Target, a bacterial phosphoribosylglycinamide formyltransferase 1 (possibly one domain of it): MNLLFLGNIDSPLIEIIRSFGEDVITTTLVVTPYYLAEHHIDFIISYGYPHIISEDVIKKMHGKAINLHISYLPWNRGSDPDLWSVADDTPKGVTIHYLDKGVDTGDIIAQKEVACSPEDTLGEYYDRLHRELQEMFRETWPNIKLGKVPRIKQEGEGSCHLSVDREKFVHLLTKGSDTLVKELLMKD

Starting design, an 88-residue minibinder: SGELKQKVDNLVDAQQNSDDTDEIMDAARNLGGVDDLSGLSVEDLTKAVNAVADLLYEPDKYGLTAQHIAELKALLARLQAEFQRKTQ

Computed backbone of the complex, before any changes:
């Protein structure tokens, strides 16, 4: 398949996708229905993509569009999901879900809880979330490709954050990624 | 600039609301005639790309000739190049 990967071009996920024999296409251009047709895109995989994917693009894919997210949805939709899972002490984990018109609101394909210790650094937790998500993708992709996966509607209020909302706890991030999880939990 | 933003807004409006091919292409040419698009924000570049791409996706709907399509492809390439420069 011709897979459009939307995310960091250095992502380890690209080589995982290629290991299944898929053709991976990346872009720095605005993605439009015309772009999808021009490049014969069969499937979209979004992972850390910083731009909005328009509803018209999602509709054009007819459900062949997924996102990889480093929170346990419906908790921590939107920005900085790893940091918010610690700051608000919510369920912690990773989710693969279908794209829809909302921000991280599409039907869930797979989820996994991820361990987090107060003695972890934020960097160690971030890396663990990504490793677990990438491995869950490796395990799930063959069935996603065949459409043989569940579509679990998100239920419950959960939470959602904008990039600017991190101002609430940014003062606690004194060591950046070396900051301990327990330091973010102990808000002033 | 405000002048560049207005050219984008005119193109978007013509693409969405005009049934006159000449009006649509006049708006596209007004934007495409600007040598330096670096004054457009990422938001306005995205709007312009979407408008031009929609015209190219269904050219018969807008009565576009082969010459119109060639002009719009050239404009699209310029808009996408500018978007790419601003987001990398």
């Amino acid at each position: 398949m011709n897979l459009l990967f939307l995310g960091n071009i250095d992502s380890p996920l690209i080589e995982i996708i290629r290991s299944f024999g898929e053709d991976v296409i990346t872009t720095t251009l605005v993605v439009t229905p015309y772009y999808l047709a021009e490049h014969h895109i069969d499937f979209i995989i979004s992972y850390g993509y910083p731009h909005i994917i328009s509803e018209d693009v999602i509709k054009k894919m007819h459900g062949k569009a997924i996102n990889l997210h480093i929170s346990y949805l419906p908790w921590n939709r939107g920005s900085d999901p790893d940091l918010w899972s610690v700051a608000d002490d919510t369920p912690k984990g990773v989710t693969i879900h279908y794209l829809d018109k909302g921000v991280d609101t599409g039907d869930i394909i797979a989820q996994k809880e991820v361990a987090c210790s107060p003695e972890d650094t934020l960097g160690e937790y971030y890396d663990r979330l990504h490793r677990e998500l990438q491995e869950m993708f490796r395990e799930t992709w063959p069935n996603i490709k065949l459409g043989k996966v569940p579509r679990i509607k998100q239920e419950g209020e959960g939470s959602c954050h904008l990039s600017v909302d991190r101002e609430k706890f940014v003062h606690l991030l004194t060591k950046g990624s070396d900051t301990l999880v327990k330091e973010l939990l102990m808000k002033d | 600039s405000g002048e560049l933003k207005q050219k984008v807004d005119n193109l978007v409006d013509a693409q969405q609301n005009s049934d006159d091919t000449d009006e649509i292409m006049d708006a596209a040419r007004n934007l495409g005639g600007v040598d330096d698009l670096s004054g457009l924000s990422v938001e306005d570049l995205t709007k312009a790309v979407n408008a031009v791409a929609d015209l190219l996706y269904e050219p018969d709907k807008y009565g576009l000739t082969a010459q119109h399509i060639a002009e719009l492809k050239a404009l699209l390439a310029r808009l996408q190049a500018e978007f790419q420069r601003k987001t990398q």

The site on the target combines loop residues T28, L29, V30, T32, H51 and S54 with helical residues P33, Y34, A37, D56 and K60. The binder meets it with helix 3 (V49, A53, L56, Y57) and helix 4 (L76, Q80, F83, Q84, T87). All structures and effects on binding here are computed estimates, untested in the lab.

Round 1 makes the swaps F83W and Q88G in the starting design, after which predicted binding is greatly reduced. Binder F83 lies against target L29, V30 and H51, while Q88, at the binder's tail, only grazes target T28. The variant cannot be placed reliably on the target. Tryptophan may be too bulky here, though the two swaps are not separated.

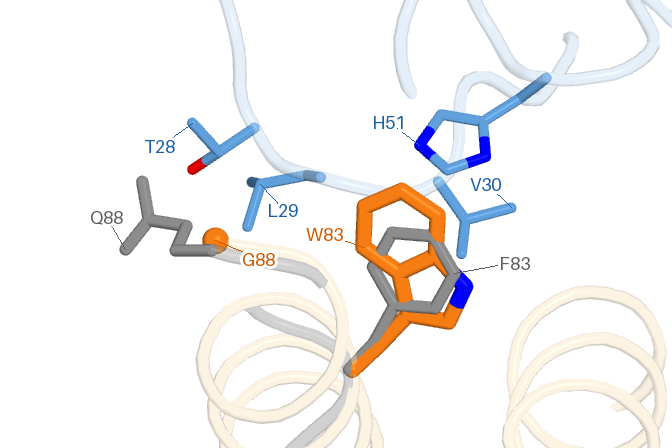
F83W and Q88G overlaid on the earlier pose, with old side chains in gray, new ones in orange and target T28, L29, V30 and H51 in blue. Each close-up shows one of several predicted models, with close polar atoms joined by dashes; the discussion ignores those that don't recur across predictions.

Round 2's variant, Y57I with Q80F, is predicted to be strongly affinity-lowering. Binder Y57 rests on target P33 and Y34 and hydrogen-bonds to K60. Binder Q80 lies on target L29 and V30 and hydrogen-bonds to the V30 backbone. Neither new side chain can form such bonds, which may be why no convincing complex emerges.

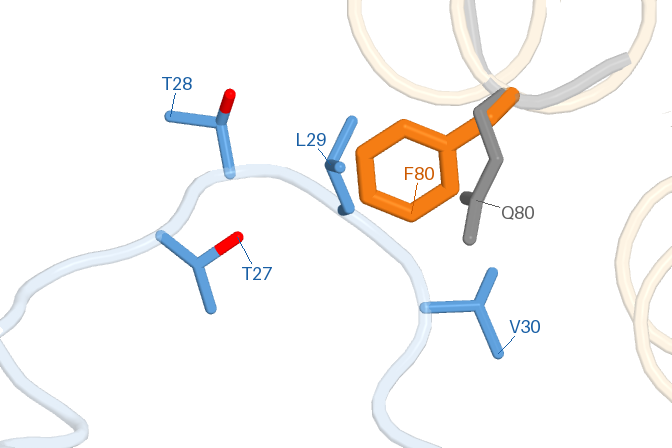
Q80F overlaid on the earlier pose, beside target T27, T28, L29 and V30.

If the binder acquires L56P and F83R, as in round 3, the complex is expected to be far less stable. Binder L56 touches target Y34 from within helix 3, where proline would disrupt the backbone hydrogen bonding. Arginine brings a charge to where F83 covers the hydrophobic target residues L29 and V30. Either could explain the lack of a dependable binding mode.

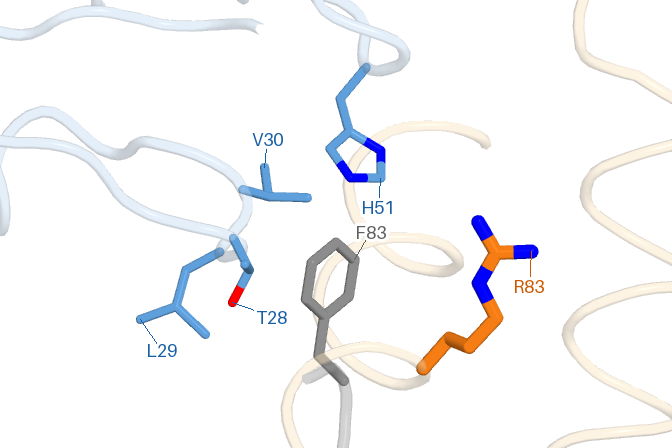
F83R with target T28, L29, V30 and H51.

In round 4, the variant with G32A and N50Q is modelled as about as effective a binder as the starting design. Position 32, in binder helix 2, has no lasting target contact with either residue. N50, in helix 3, brushes target V30 and T32, and the longer glutamine also reaches S54, just as lightly. The starting design remains the best design so far.

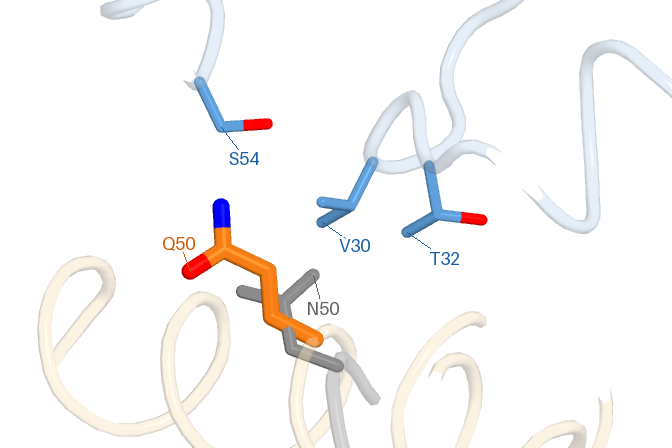
N50Q with target V30, T32 and S54.

Round 5's form of the binder, F83L with Q88V, is predicted to grip the target far less tightly. Its position on the target becomes uncertain. Leucine keeps position 83 hydrophobic, so the flat ring may matter against target L29, V30 and H51, although the tail swap could contribute.

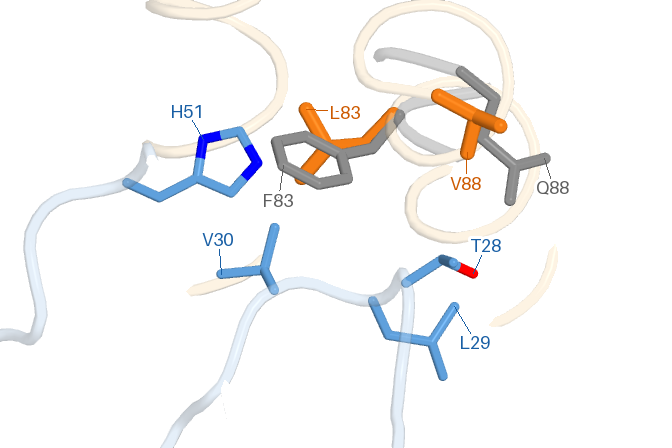
F83L and Q88V overlaid on the earlier pose, beside target T28, L29, V30 and H51.

Following N50Q and A53G in round 6, predicted binding is enhanced. Binder Q50 again brushes target V30, T32 and S54. A53 sits against target T32, whereas glycine only skims T32 and Y34. Nearby, binder Y57 trades its hydrogen bond to target K60 for packing against that residue. These contacts do not readily explain the gain. Both swaps carry forward in the new best design so far.

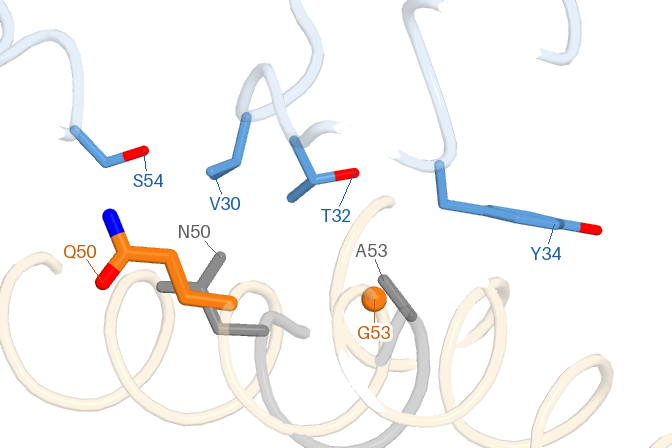
N50Q and A53G with target V30, T32, Y34 and S54.

Round 7's variant, V49W with Q88S, is computed to be sharply affinity-lowering against that new design. Before the swaps, binder V49 meets target V30 and binder Q88 leans on target T28. Afterwards there is no trustworthy placement. A large indole may not fit the space that valine fills.

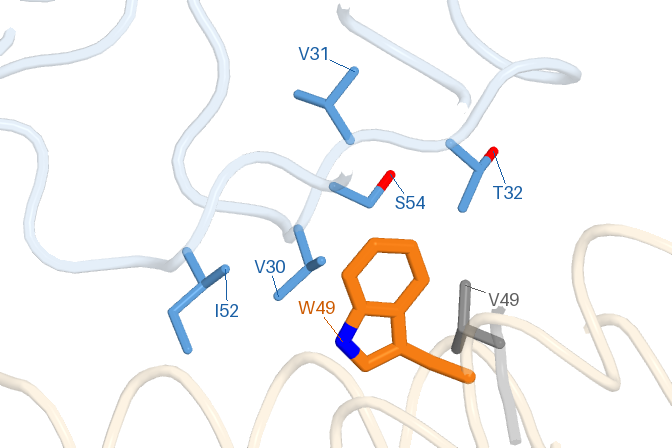
V49W with target V30, V31, T32, I52 and S54.

Assuming the binder takes on Q80I and F83N in round 8, the modelled complex is much less stable. Isoleucine cannot replace the bond from binder Q80 to the target V30 backbone, and asparagine offers target L29, V30 and H51 a small polar group instead of a ring. Helix 4 plausibly loses much of its hold, and no clear binding mode remains.

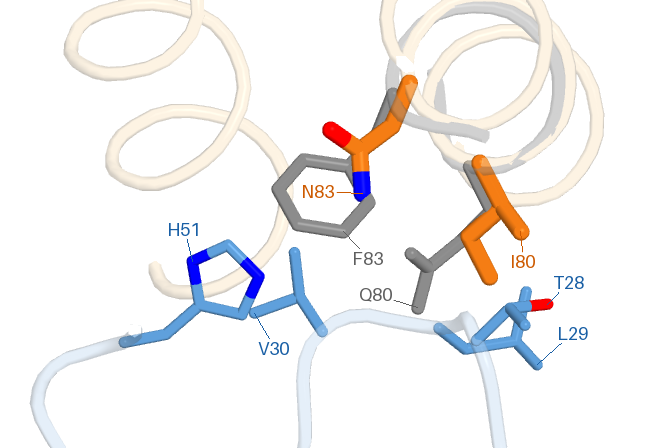
Q80I and F83N overlaid on the earlier pose, beside target T28, L29, V30 and H51.

As a variant of the best design so far, round 9's V49W with F83G is a far weaker predicted binder. Both original residues touch target V30, from different helices. One swap adds bulk and the other removes a side chain, so crowding and a gap could both underlie the failure to find a reliable fit.

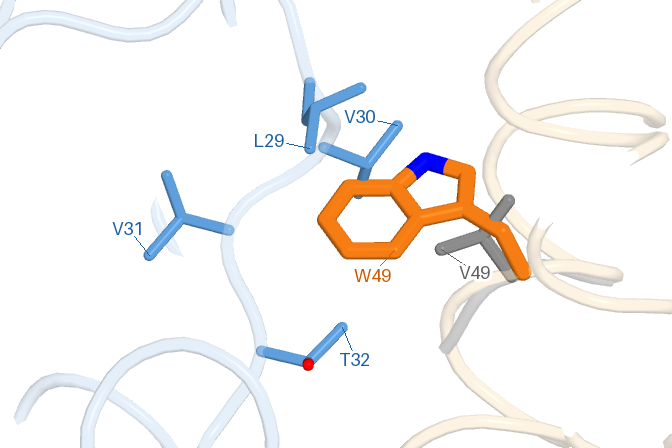
V49W overlaid on the earlier pose, beside target L29, V30, V31 and T32.

In round 10, the form carrying Y57Q and Q80L is expected to hold the target much less tightly. Binder Y57 by now spans target P33, Y34, A37 and K60, a surface that glutamine is unlikely to cover as well. Leucine is close to Q80 in size but has no amide for the target V30 backbone. The variant has no well-defined place on the target.

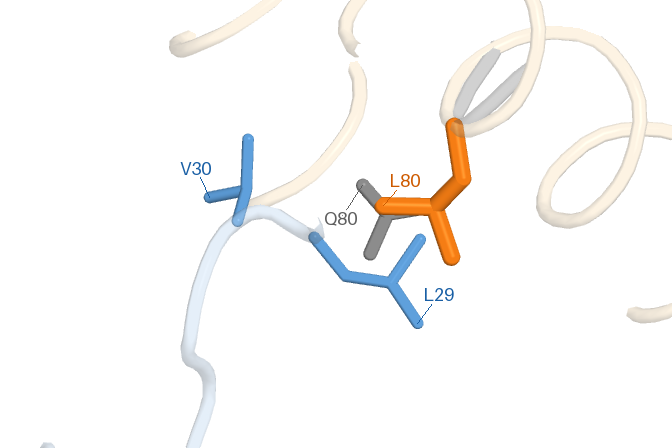
Q80L overlaid on the earlier pose, beside target L29 and V30.

Following G53A and D54N in round 11, computed binding is enhanced. The restored methyl at binder position 53 nestles against target T32 and Y34. Binder D54 puts a negative charge near target D56, while neutral asparagine lightly touches P33 and D56, probably easing the repulsion. Binder Y57 also regains its hydrogen bond to target K60. The credit cannot be divided between the swaps, and both carry forward, with Q50, in the best design so far.

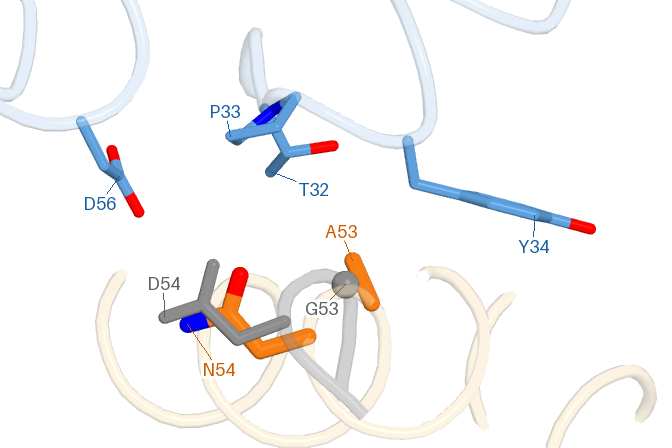
G53A and D54N with target T32, P33, Y34 and D56.

Round 12's variant, V49S with N54L, is predicted to lower affinity greatly. Serine gives up the hydrophobic surface that binder V49 presents to target V30, and leucine puts a nonpolar group beside the charged target D56. Both look like poor chemical matches, but the modelled complex is too uncertain to show new contacts.

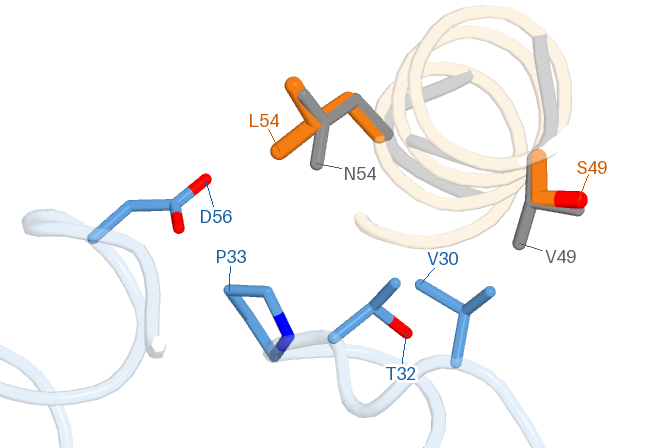
V49S and N54L overlaid on the earlier pose, beside target V30, T32, P33 and D56.

If the binder acquires A53L and L56V, as in round 13, the complex is expected to be far less stable. Binder A53 sits close against target T32 and Y34, probably with little room for leucine. Valine has less reach than L56 toward target Y34 and suits a helix less well. No credible placement results.

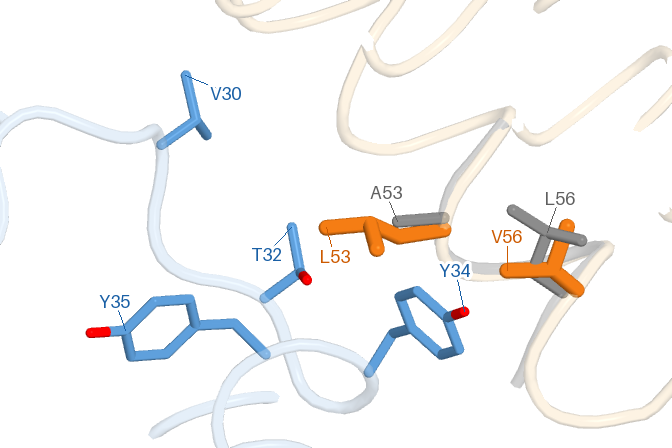
A53L and L56V overlaid on the earlier pose, beside target V30, T32, Y34 and Y35.

Compared with the best design so far, round 14's N54D with Y57F is a weaker predicted binder. Binder F57 still covers target P33, Y34, A37 and K60, but without the hydroxyl it loses the hydrogen bond to K60. Binder D54 again places like charge near target D56. Either could account for the loss, and the retained ring may be why the binder keeps its place.

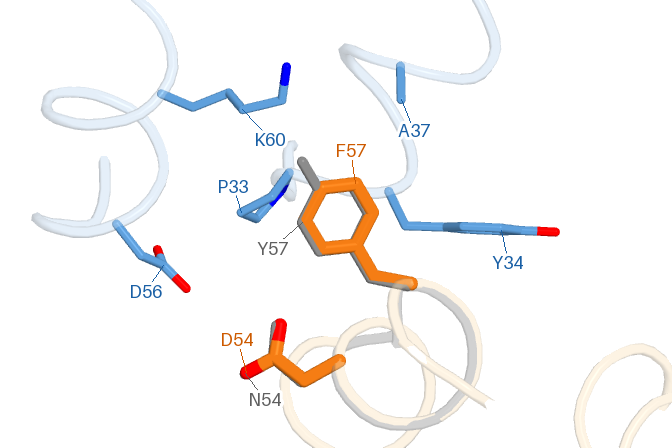
N54D and Y57F with target P33, Y34, A37, D56 and K60.

Round 15's form, A53I with L56F, is modelled as gripping the target far less tightly. Both swaps enlarge binder side chains that meet target Y34, and isoleucine also brings a branch to where alanine touches target T32. Overcrowding is a likely reason that no reliable arrangement is found.

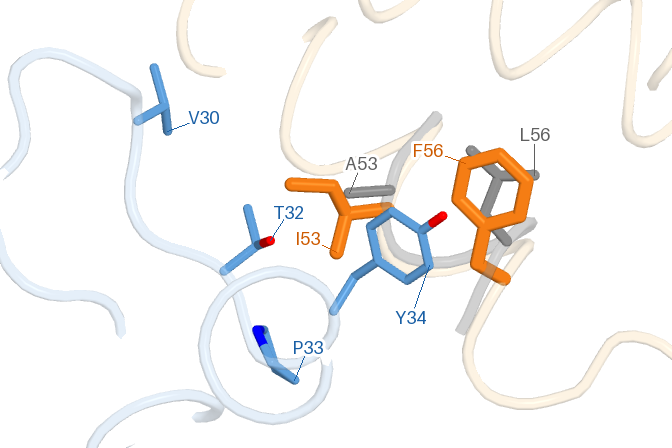
A53I and L56F overlaid on the earlier pose, beside target V30, T32, P33 and Y34.

The best design overall comes from round 11: SGELKQKVDNLVDAQQNSDDTDEIMDAARNLGGVDDLSGLSVEDLTKAVQAVANLLYEPDKYGLTAQHIAELKALLARLQAEFQRKTQ

It differs from the start only by N50Q and D54N, since position 53 returns to alanine. It is predicted to bind far better than the starting design, and its interface is modelled with confidence.

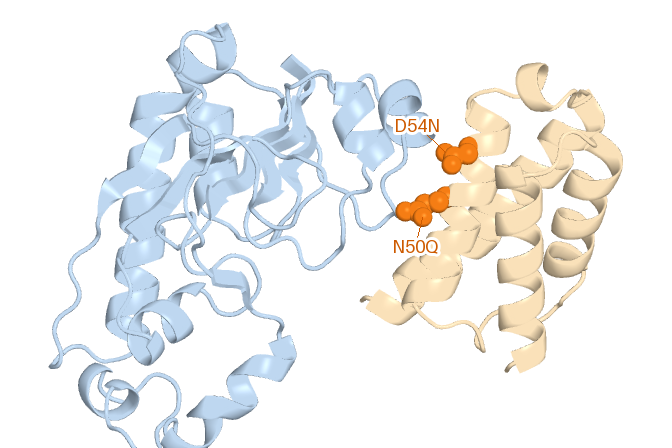
The whole final complex, with the target in pale blue, the binder in pale orange and the side chains changed by N50Q and D54N as orange spheres.

The predictions favor a binder that keeps a closely fitted central patch and adjusts its polar edge. Because every round pairs two swaps, the preferences at single positions are inferences. On helix 4, they favor phenylalanine at 83 over target L29, V30 and H51, and glutamine at 80 to bond with the target V30 backbone. Binder L76, Q84 and T87 add contacts but are never varied.

On helix 3, they favor a compact hydrophobic valine at 49 against target V30, a very small residue at 53 beside target T32, and leucine at 56 on target Y34. Tyrosine at 57 supplies both a ring for target P33, Y34 and A37 and a hydroxyl for K60. At the edge, neutral amides suit binder positions 50 and 54. The things to avoid are extra bulk at 49 or 53, a small polar residue at 49, proline within helix 3, a negative charge near target D56, and swaps that give up the rings at 57 and 83 or the amide at 80.